# Designing a nanobody against an excisionase family protein

The target is an excisionase family DNA binding protein from Actinomycetes.

Target sequence: MEVYTPSEAAEKLKVPESWLRKKATQRAVPCTFIGKHLRFTAEDLVQIVHEGAQEAVRDKHSDSGGRHTTNRKRRR

Starting nanobody, numbered sequentially along the chain: QVQLVESGGGLVQPGGSLRLSCAASGFTVRDHIMSWVRQAPGEGFEWVSSILPDGTIYDGDSAKGRFTTSRDDAKNTLYLQMSNLQPEDTGVYYCATVVGFDDGHLRFSWGQGTQVTVSS

A model of the two together, with the target as the first chain:
């Protein structure tokens, strides 16, 4: 089973290692422990990317540029 | 800088096959987790597959058994070979990768997409 350290995982994900460790501590991302050492599998990384992509699309879609096409939303 | 261009879509009959391409520039595809996603009209994005730098491929349910993801490092290009296409596979297909990190969120680069239409 190929596993990545938090540093290696963060580099592949293009995120700060501190953020990744924080999310793992919060159980907000999938991760794997071998003993007390935090690790990530390839599947963990893909799931993190997948969830990040869903968030990015959802934010853009729900935000619609932060407003409707009328005057009340564009100046924020 | 980073640019992704999908191509190879078209109109096919049910049971048909297509090969999609994603030509990348501004970065090396082998160094990124690369993904295929799709969007049917009026639907959200559906994850199709991903390929990691080491070549490991993770397929979503829609790709399993029918689609094959591959990468040509010399051409800096990602491929999706689709077979046994069905009407529910109709949609716009995008390749995507993380290009940055902004305020606690992954920032993605997407191509403009390539239309796949499966209809008799």
């Amino acid at each position: 089973m190929e596993v990545y350290t938090p540093s290696e995982a963060a580099e592949k994900l293009k995120v700060p290692e501190s953020w990744l460790r924080k999310k793992a501590t919060q159980r907000a991302v999938p991760c794997t422990f071998i003993g007390k050492h935090l690790r990530f599998t390839a599947e963990d990384l893909v799931q993190i990317v997948h969830e990040g992509a869903q968030e990015a699309v959802r934010d853009k879609h729900s935000d619609s540029g932060g407003r409707h096409t009328t005057n009340r939303k564009r100046r924020r | 800088q980073v640019q992704l261009v999908e191509s190879g879509g078209g109109l096919v009959q049910p049971g048909g096959s297509l090969r999609l391409s994603c030509a990348a520039s501004g970065f090396t595809v082998r160094d990124h987790i690369m993904s295929w996603v799709r969007q049917a009209p009026g639907e959200g994005f559906e994850w199709v597959s991903s390929i990691l730098p080491d070549g490991t491929i993770y397929d979503g349910d829609s790709a399993k058994g029918r689609f094959t993801t591959s990468r040509d490092d010399a051409k800096n290009t990602l491929y999706l070979q689709m077979s046994n296409l069905q009407p529910e596979d109709t949609g716009v297909y995008y390749c995507a990768t993380v290009v940055g990190f902004d305020d606690g969120h992954l920032r993605f680069s997407w191509g403009q997409g390539t239309q796949v239409t499966v209809s008799s």

All structures and binding effects described here are computed predictions; none has been measured.

## The CDR1 and CDR3 loops

Problem: The starting nanobody is our baseline, the best design so far. How does it respond to H32->Q + I33->Q + L106->I?

Solution: The variant ranks lower and has no reliable pose. In the baseline, H32 rests on target K14, I33 on target L45 and V49, and L106 on target G52. A polar glutamine probably suits the hydrophobic patch under position 33 poorly, though any of the changes could contribute.

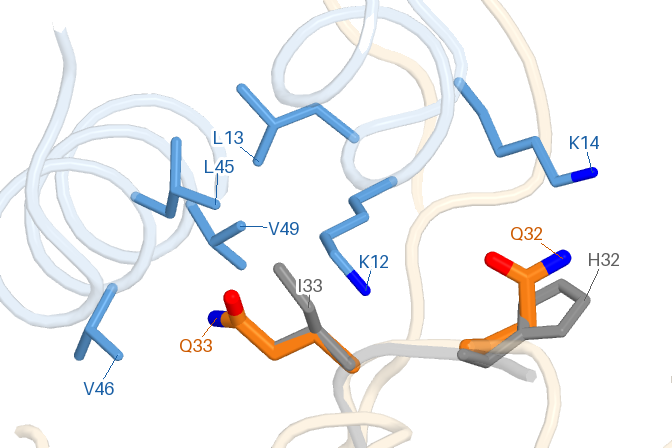
I33->Q and H32->Q near target K14, L45 and V49, with old side chains gray, new ones orange and target residues blue. Throughout, dashed lines are the polar contacts of just the one model drawn; the text counts only contacts that most of the models share.

Problem: What happens with H32->Q + I33->K + F101->W?

Solution: This is a far poorer predicted binder, with no dependable placement. Lysine would bring a charge to target L45 and V49, while tryptophan may crowd the spot where F101 meets target V15, P16 and W19. Both ideas are inferences from the old contacts.

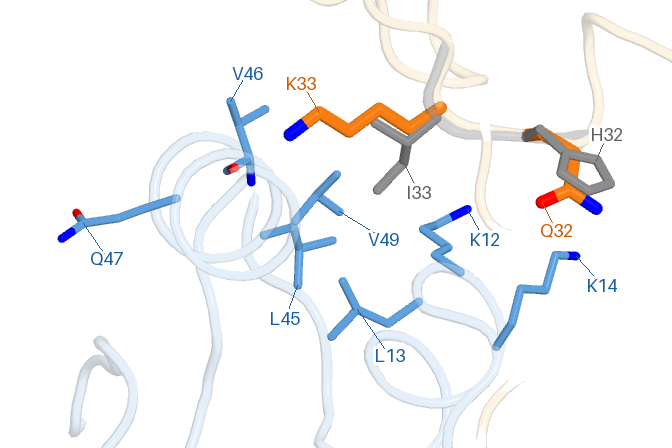
I33->K and H32->Q, laid onto the baseline pose, near target K14, L45 and V49.

Problem: How do the more conservative changes I33->V + F101->M + F108->Y fare?

Solution: The design ranks lower, and its pose is uncertain. Valine offers less surface to target L45 and V49, and methionine replaces the ring beside target W19. F108 lies along target V49, G52, A53 and A56, a nonpolar helix face where an added hydroxyl might lack a partner.

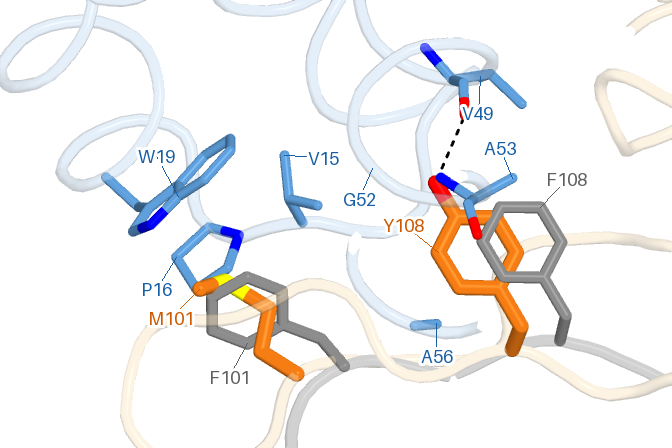
F108->Y and F101->M with target V15, P16, W19, V49, G52, A53 and A56.

Problem: What does L106->M do on its own?

Solution: It gives a better predicted binder, which becomes the baseline. Leucine at this CDR3 position rests on target G52, whereas methionine reaches the hydrophobic cluster of target L13, V15, I48 and V49. Its flexible, unbranched side chain probably threads among them more easily.

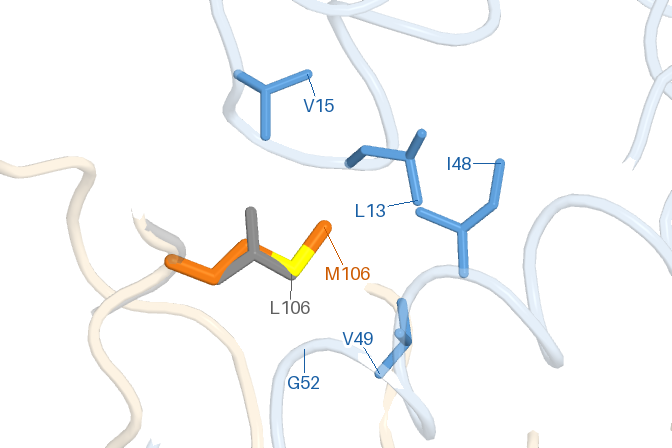
L106->M among target L13, V15, I48, V49 and G52.

## CDR2 and its neighboring loops

Problem: With M106 in place, where does L52->F + D54->F + V98->I rank?

Solution: It ranks lower. In CDR2, position 52 moves from target A42 to L45 and V46. Replacing D54 removes a like charge near target E2 but sacrifices a hydrogen bond to target Y4, and the new ring only grazes target K12. In CDR3, position 98 switches from target K14 to L13, while binder M106 trades target L13 and V49 for W19. The added bulk may not repay the contacts lost.

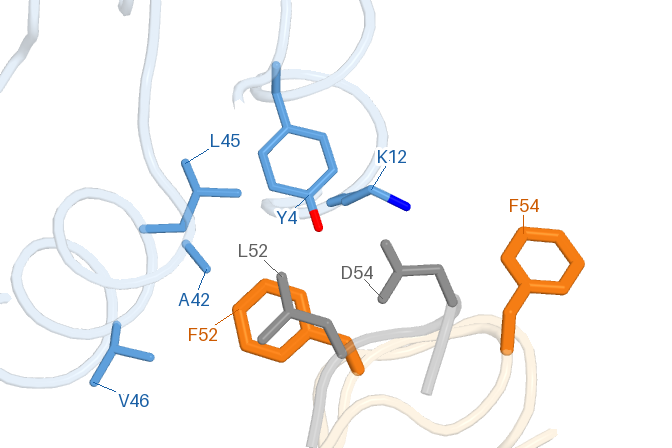
L52->F and D54->F near target Y4, K12, A42, L45 and V46.

Problem: What follows from S50->L + V98->L + G104->L?

Solution: The result is a poorer predicted binder with a shifted pose. L50 adds target V49 to its V46 contact, L98 no longer packs against target K14, and the backbone hydrogen bond at 104 moves from target W19 to K23. Gains include a salt bridge from binder D54 to target K12, but binder D31 and H32 both let go of target K14, which may cost more.

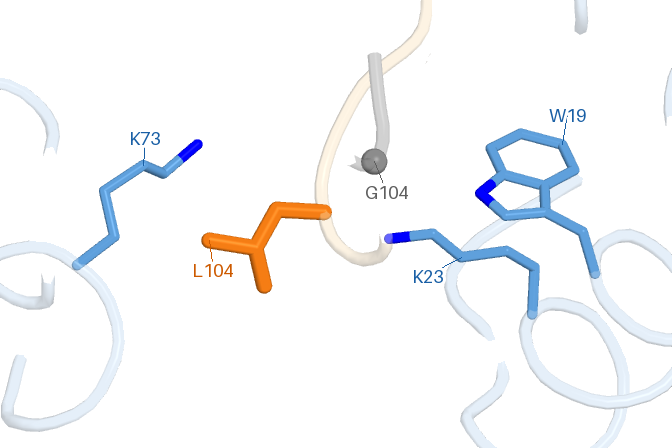
G104->L with target W19, K23 and K73.

Problem: How does S35->Y + L52->M + F101->W compare with the baseline?

Solution: It ranks far lower and cannot be placed with confidence. S35 in CDR1 only brushes target V49, and L52 sits on target A42. Tryptophan at 101 features in a large drop again, suggesting limited room beside target V15, P16 and W19, although the bulky Y35 is also a suspect.

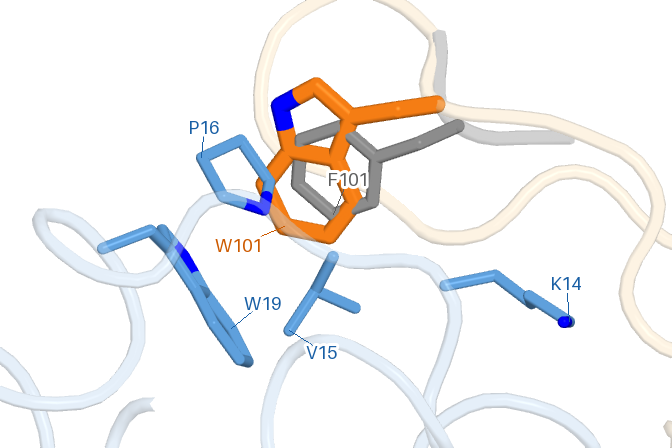
F101->W beside target K14, V15, P16 and W19.

## Around target K14 and W19

Problem: What is the effect of H32->Y + V99->I + F101->V?

Solution: The variant ranks higher, and all three changes enter the baseline. Y32 keeps the packing against target K14, which I99 now touches lightly. V101 meets target V15, P16 and W19 as phenylalanine does, so those contacts need no aromatic ring. Binder V98 moves from target K14 to V49, and binder M106 from target V49 to W19. The loop may fit more comfortably, but no single change can take the credit.

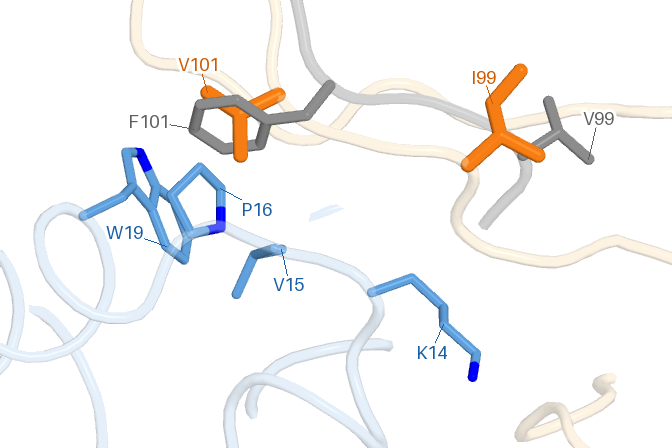
F101->V and V99->I beside target K14, V15, P16 and W19.

Problem: How does the design respond to I33->L + S35->L + G100->S?

Solution: It becomes a far poorer predicted binder. L33 adds target V46 to L45 and V49, while L35 stays marginal. G100 forms a backbone-to-backbone hydrogen bond with target K14, which serine loses. Binder D31 also loses its bond to that lysine, and binder M106 leaves target V15. Glycine may permit a close approach that a side chain obstructs.

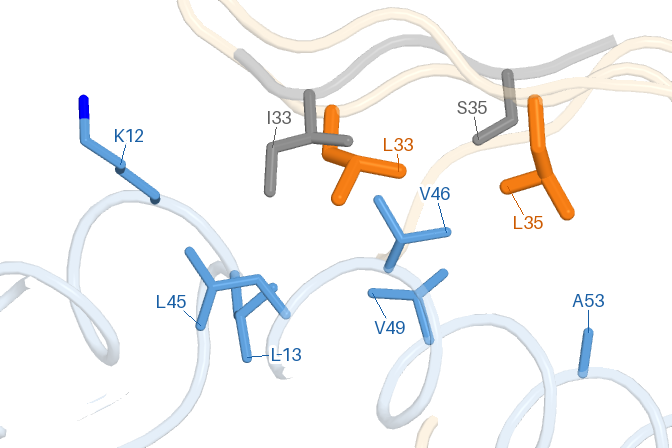
I33->L and S35->L near target L45, V46, V49 and A53.

Problem: Where does S35->T + G100->F + M106->L land?

Solution: It ranks far lower. T35 skims target V49 much as serine does, while F100 loses the backbone bond to target K14. Leucine at 106 retains target W19 and I48 but exchanges L13 and V15 for G52. Both losses echo earlier steps, and either could matter.

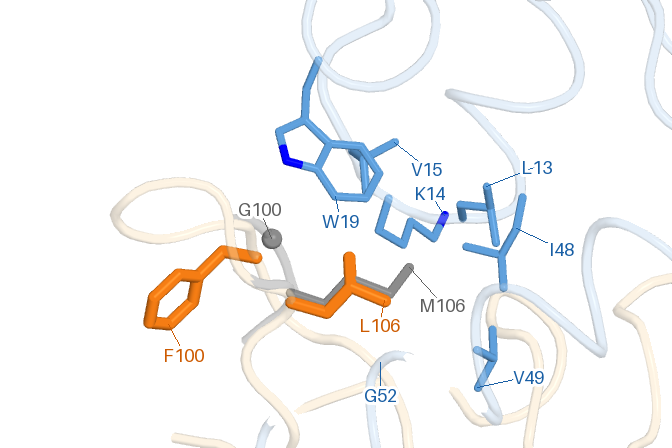
M106->L and G100->F with target L13, K14, V15, W19, I48 and G52.

Problem: What does M106->F do alone?

Solution: It makes a far poorer predicted binder. The ring still meets target V15, W19 and I48, but swaps L13 for G52. Binder F108 gains target A56, while binder G104 loses its backbone hydrogen bond to target W19. Hydrophobicity alone seems insufficient here: a rigid ring probably disturbs a loop that accommodates methionine.

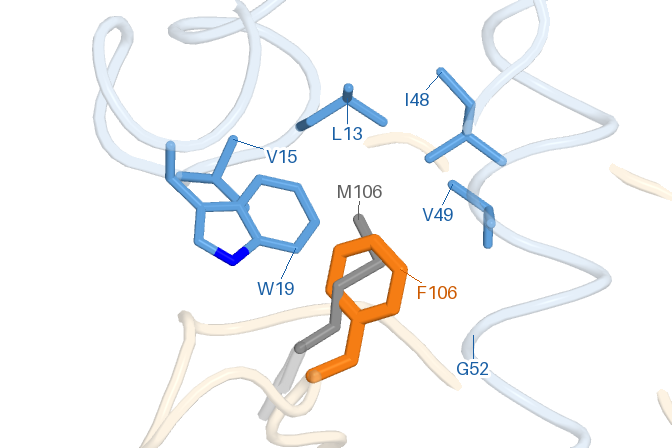
M106->F among target L13, V15, W19, I48, V49 and G52.

Problem: What about the combination V98->P + V101->F + M106->F?

Solution: This also ranks far lower. Positions 98 and 101 keep their partners, and F106 exchanges target W19 for G52. Backbone hydrogen bonds vanish between binder D31 and target K14, and between binder G104 and target W19. The added changes do not rescue F106.

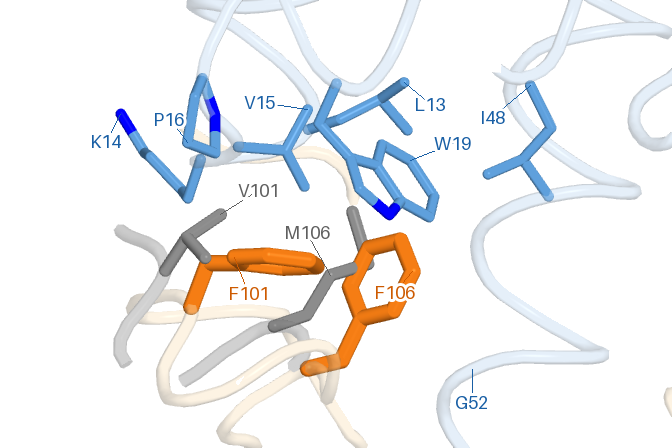
M106->F and V101->F near target L13, V15, P16, W19, I48 and G52.

## The CDR2 edge and the CDR3 tip

Problem: How does T56->V + Y58->V + D102->E fare?

Solution: It is a better predicted binder and becomes the baseline. V56 makes light new contact with target Y4 and A42, V58 keeps target A42 and V46 while leaving E43, and position 102 still has no steady partner. The pose shifts, bringing binder I33, L52 and P53 onto target L13, Y4 and K12 respectively, while framework F45 loses a backbone bond to target Q54. A smaller residue at 58 may let CDR2 settle in, though this step does not isolate it.

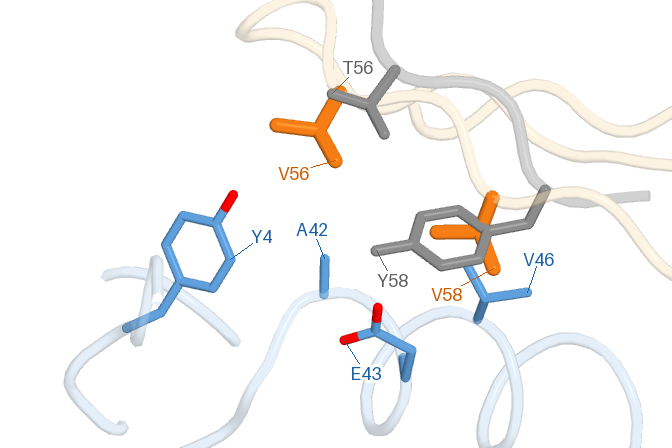
Y58->V and T56->V beside target Y4, A42, E43 and V46.

Problem: What comes of H105->R?

Solution: The ranking is about level, so the baseline keeps H105. Both side chains lie against target E55, but arginine replaces histidine's hydrogen bond there with a salt bridge to target D59. One polar interaction appears to offset the other.

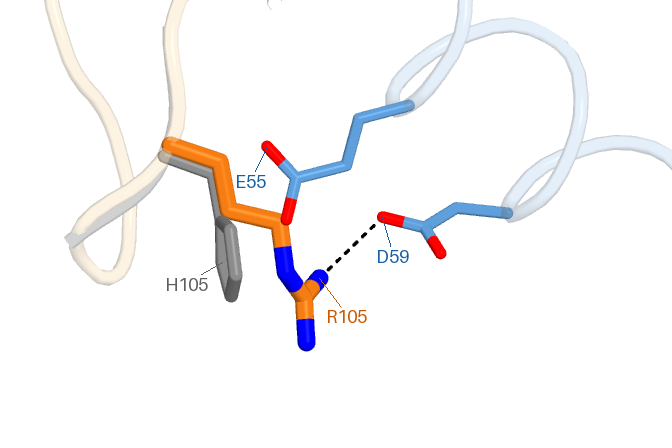
H105->R with target E55 and D59.

Problem: Where does Y32->Q + L52->M + G100->E rank?

Solution: It ranks far lower. Q32 still rests on target K14, M52 keeps target Y4 while trading A42 for L45, and position 100 only brushes target K14 before and after. These modest differences do not explain the drop, although losing glycine could strain CDR3.

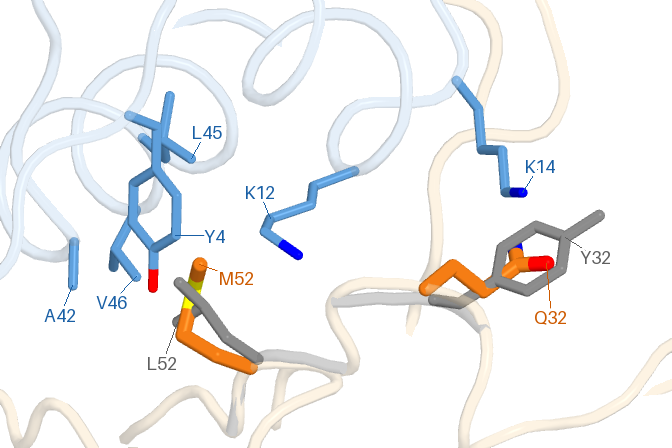
L52->M and Y32->Q near target Y4, K14, A42 and L45.

Problem: What results from P53->Y + V56->W + G104->V?

Solution: The variant is a far poorer predicted binder. Y53 stays on target K12, W56 leans on target A42, and V104 retains the backbone bond to target W19. However, binder D54 loses its hydrogen bond to target Y4, binder V58 leaves target A42, and target L13 passes from binder I33 to M106. The large rings may displace their CDR2 neighbors.

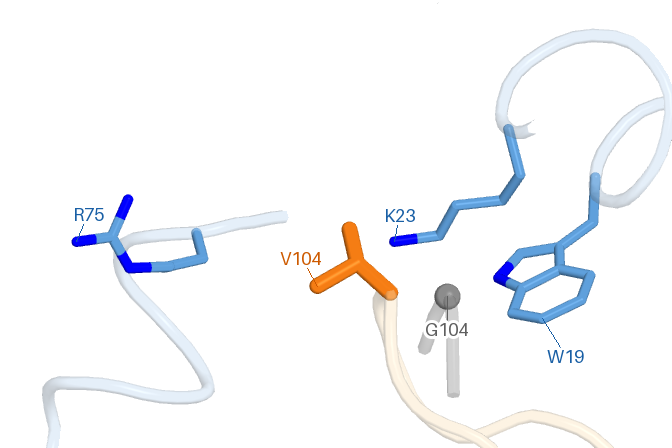
G104->V with target W19, K23 and R75.

## The whole interface

The best design carries H32->Y + T56->V + Y58->V + V99->I + F101->V + D102->E + L106->M. It is a far better predicted binder than the start, with a moderately confident interface.

Final sequence: QVQLVESGGGLVQPGGSLRLSCAASGFTVRDYIMSWVRQAPGEGFEWVSSILPDGVIVDGDSAKGRFTTSRDDAKNTLYLQMSNLQPEDTGVYYCATVIGVEDGHMRFSWGQGTQVTVSS

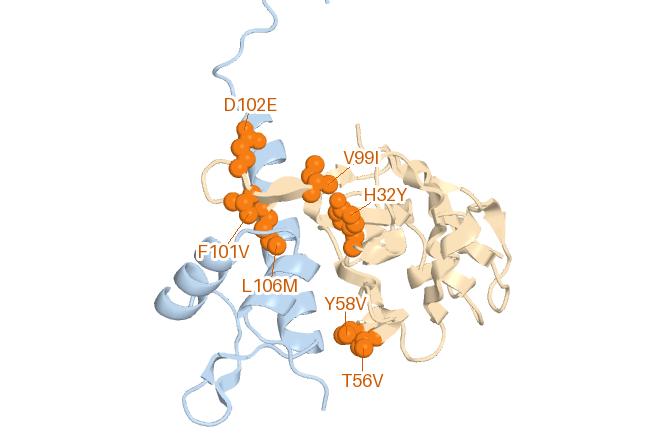
The final complex, with the target pale blue, the binder pale orange and side chains that differ from the start as orange spheres.

The predictions favor hydrophobic coverage of the target helix from A42 to V57. Binder I33, L52, V58 and V98 supply aliphatic side chains, while W47, F108 and W110 supply rings. The clearest preference is for flexible methionine at binder 106, against target W19 and I48, over leucine or phenylalanine. Nearby, a compact valine at binder 101 suffices for target V15, P16 and W19, and binder Y32 covers target K14.

The top-ranked model also has hydrogen bonds from binder D31, D54, G104 and H105 to target K14, Y4, W19 and E55 respectively, with arginine about as good at 105.

With less certainty, because these changes come in groups, the predictions favor keeping glycine at binder 100 and 104, and avoiding polar or charged residues at 33, tryptophan at 101 and extra aromatic bulk in CDR2.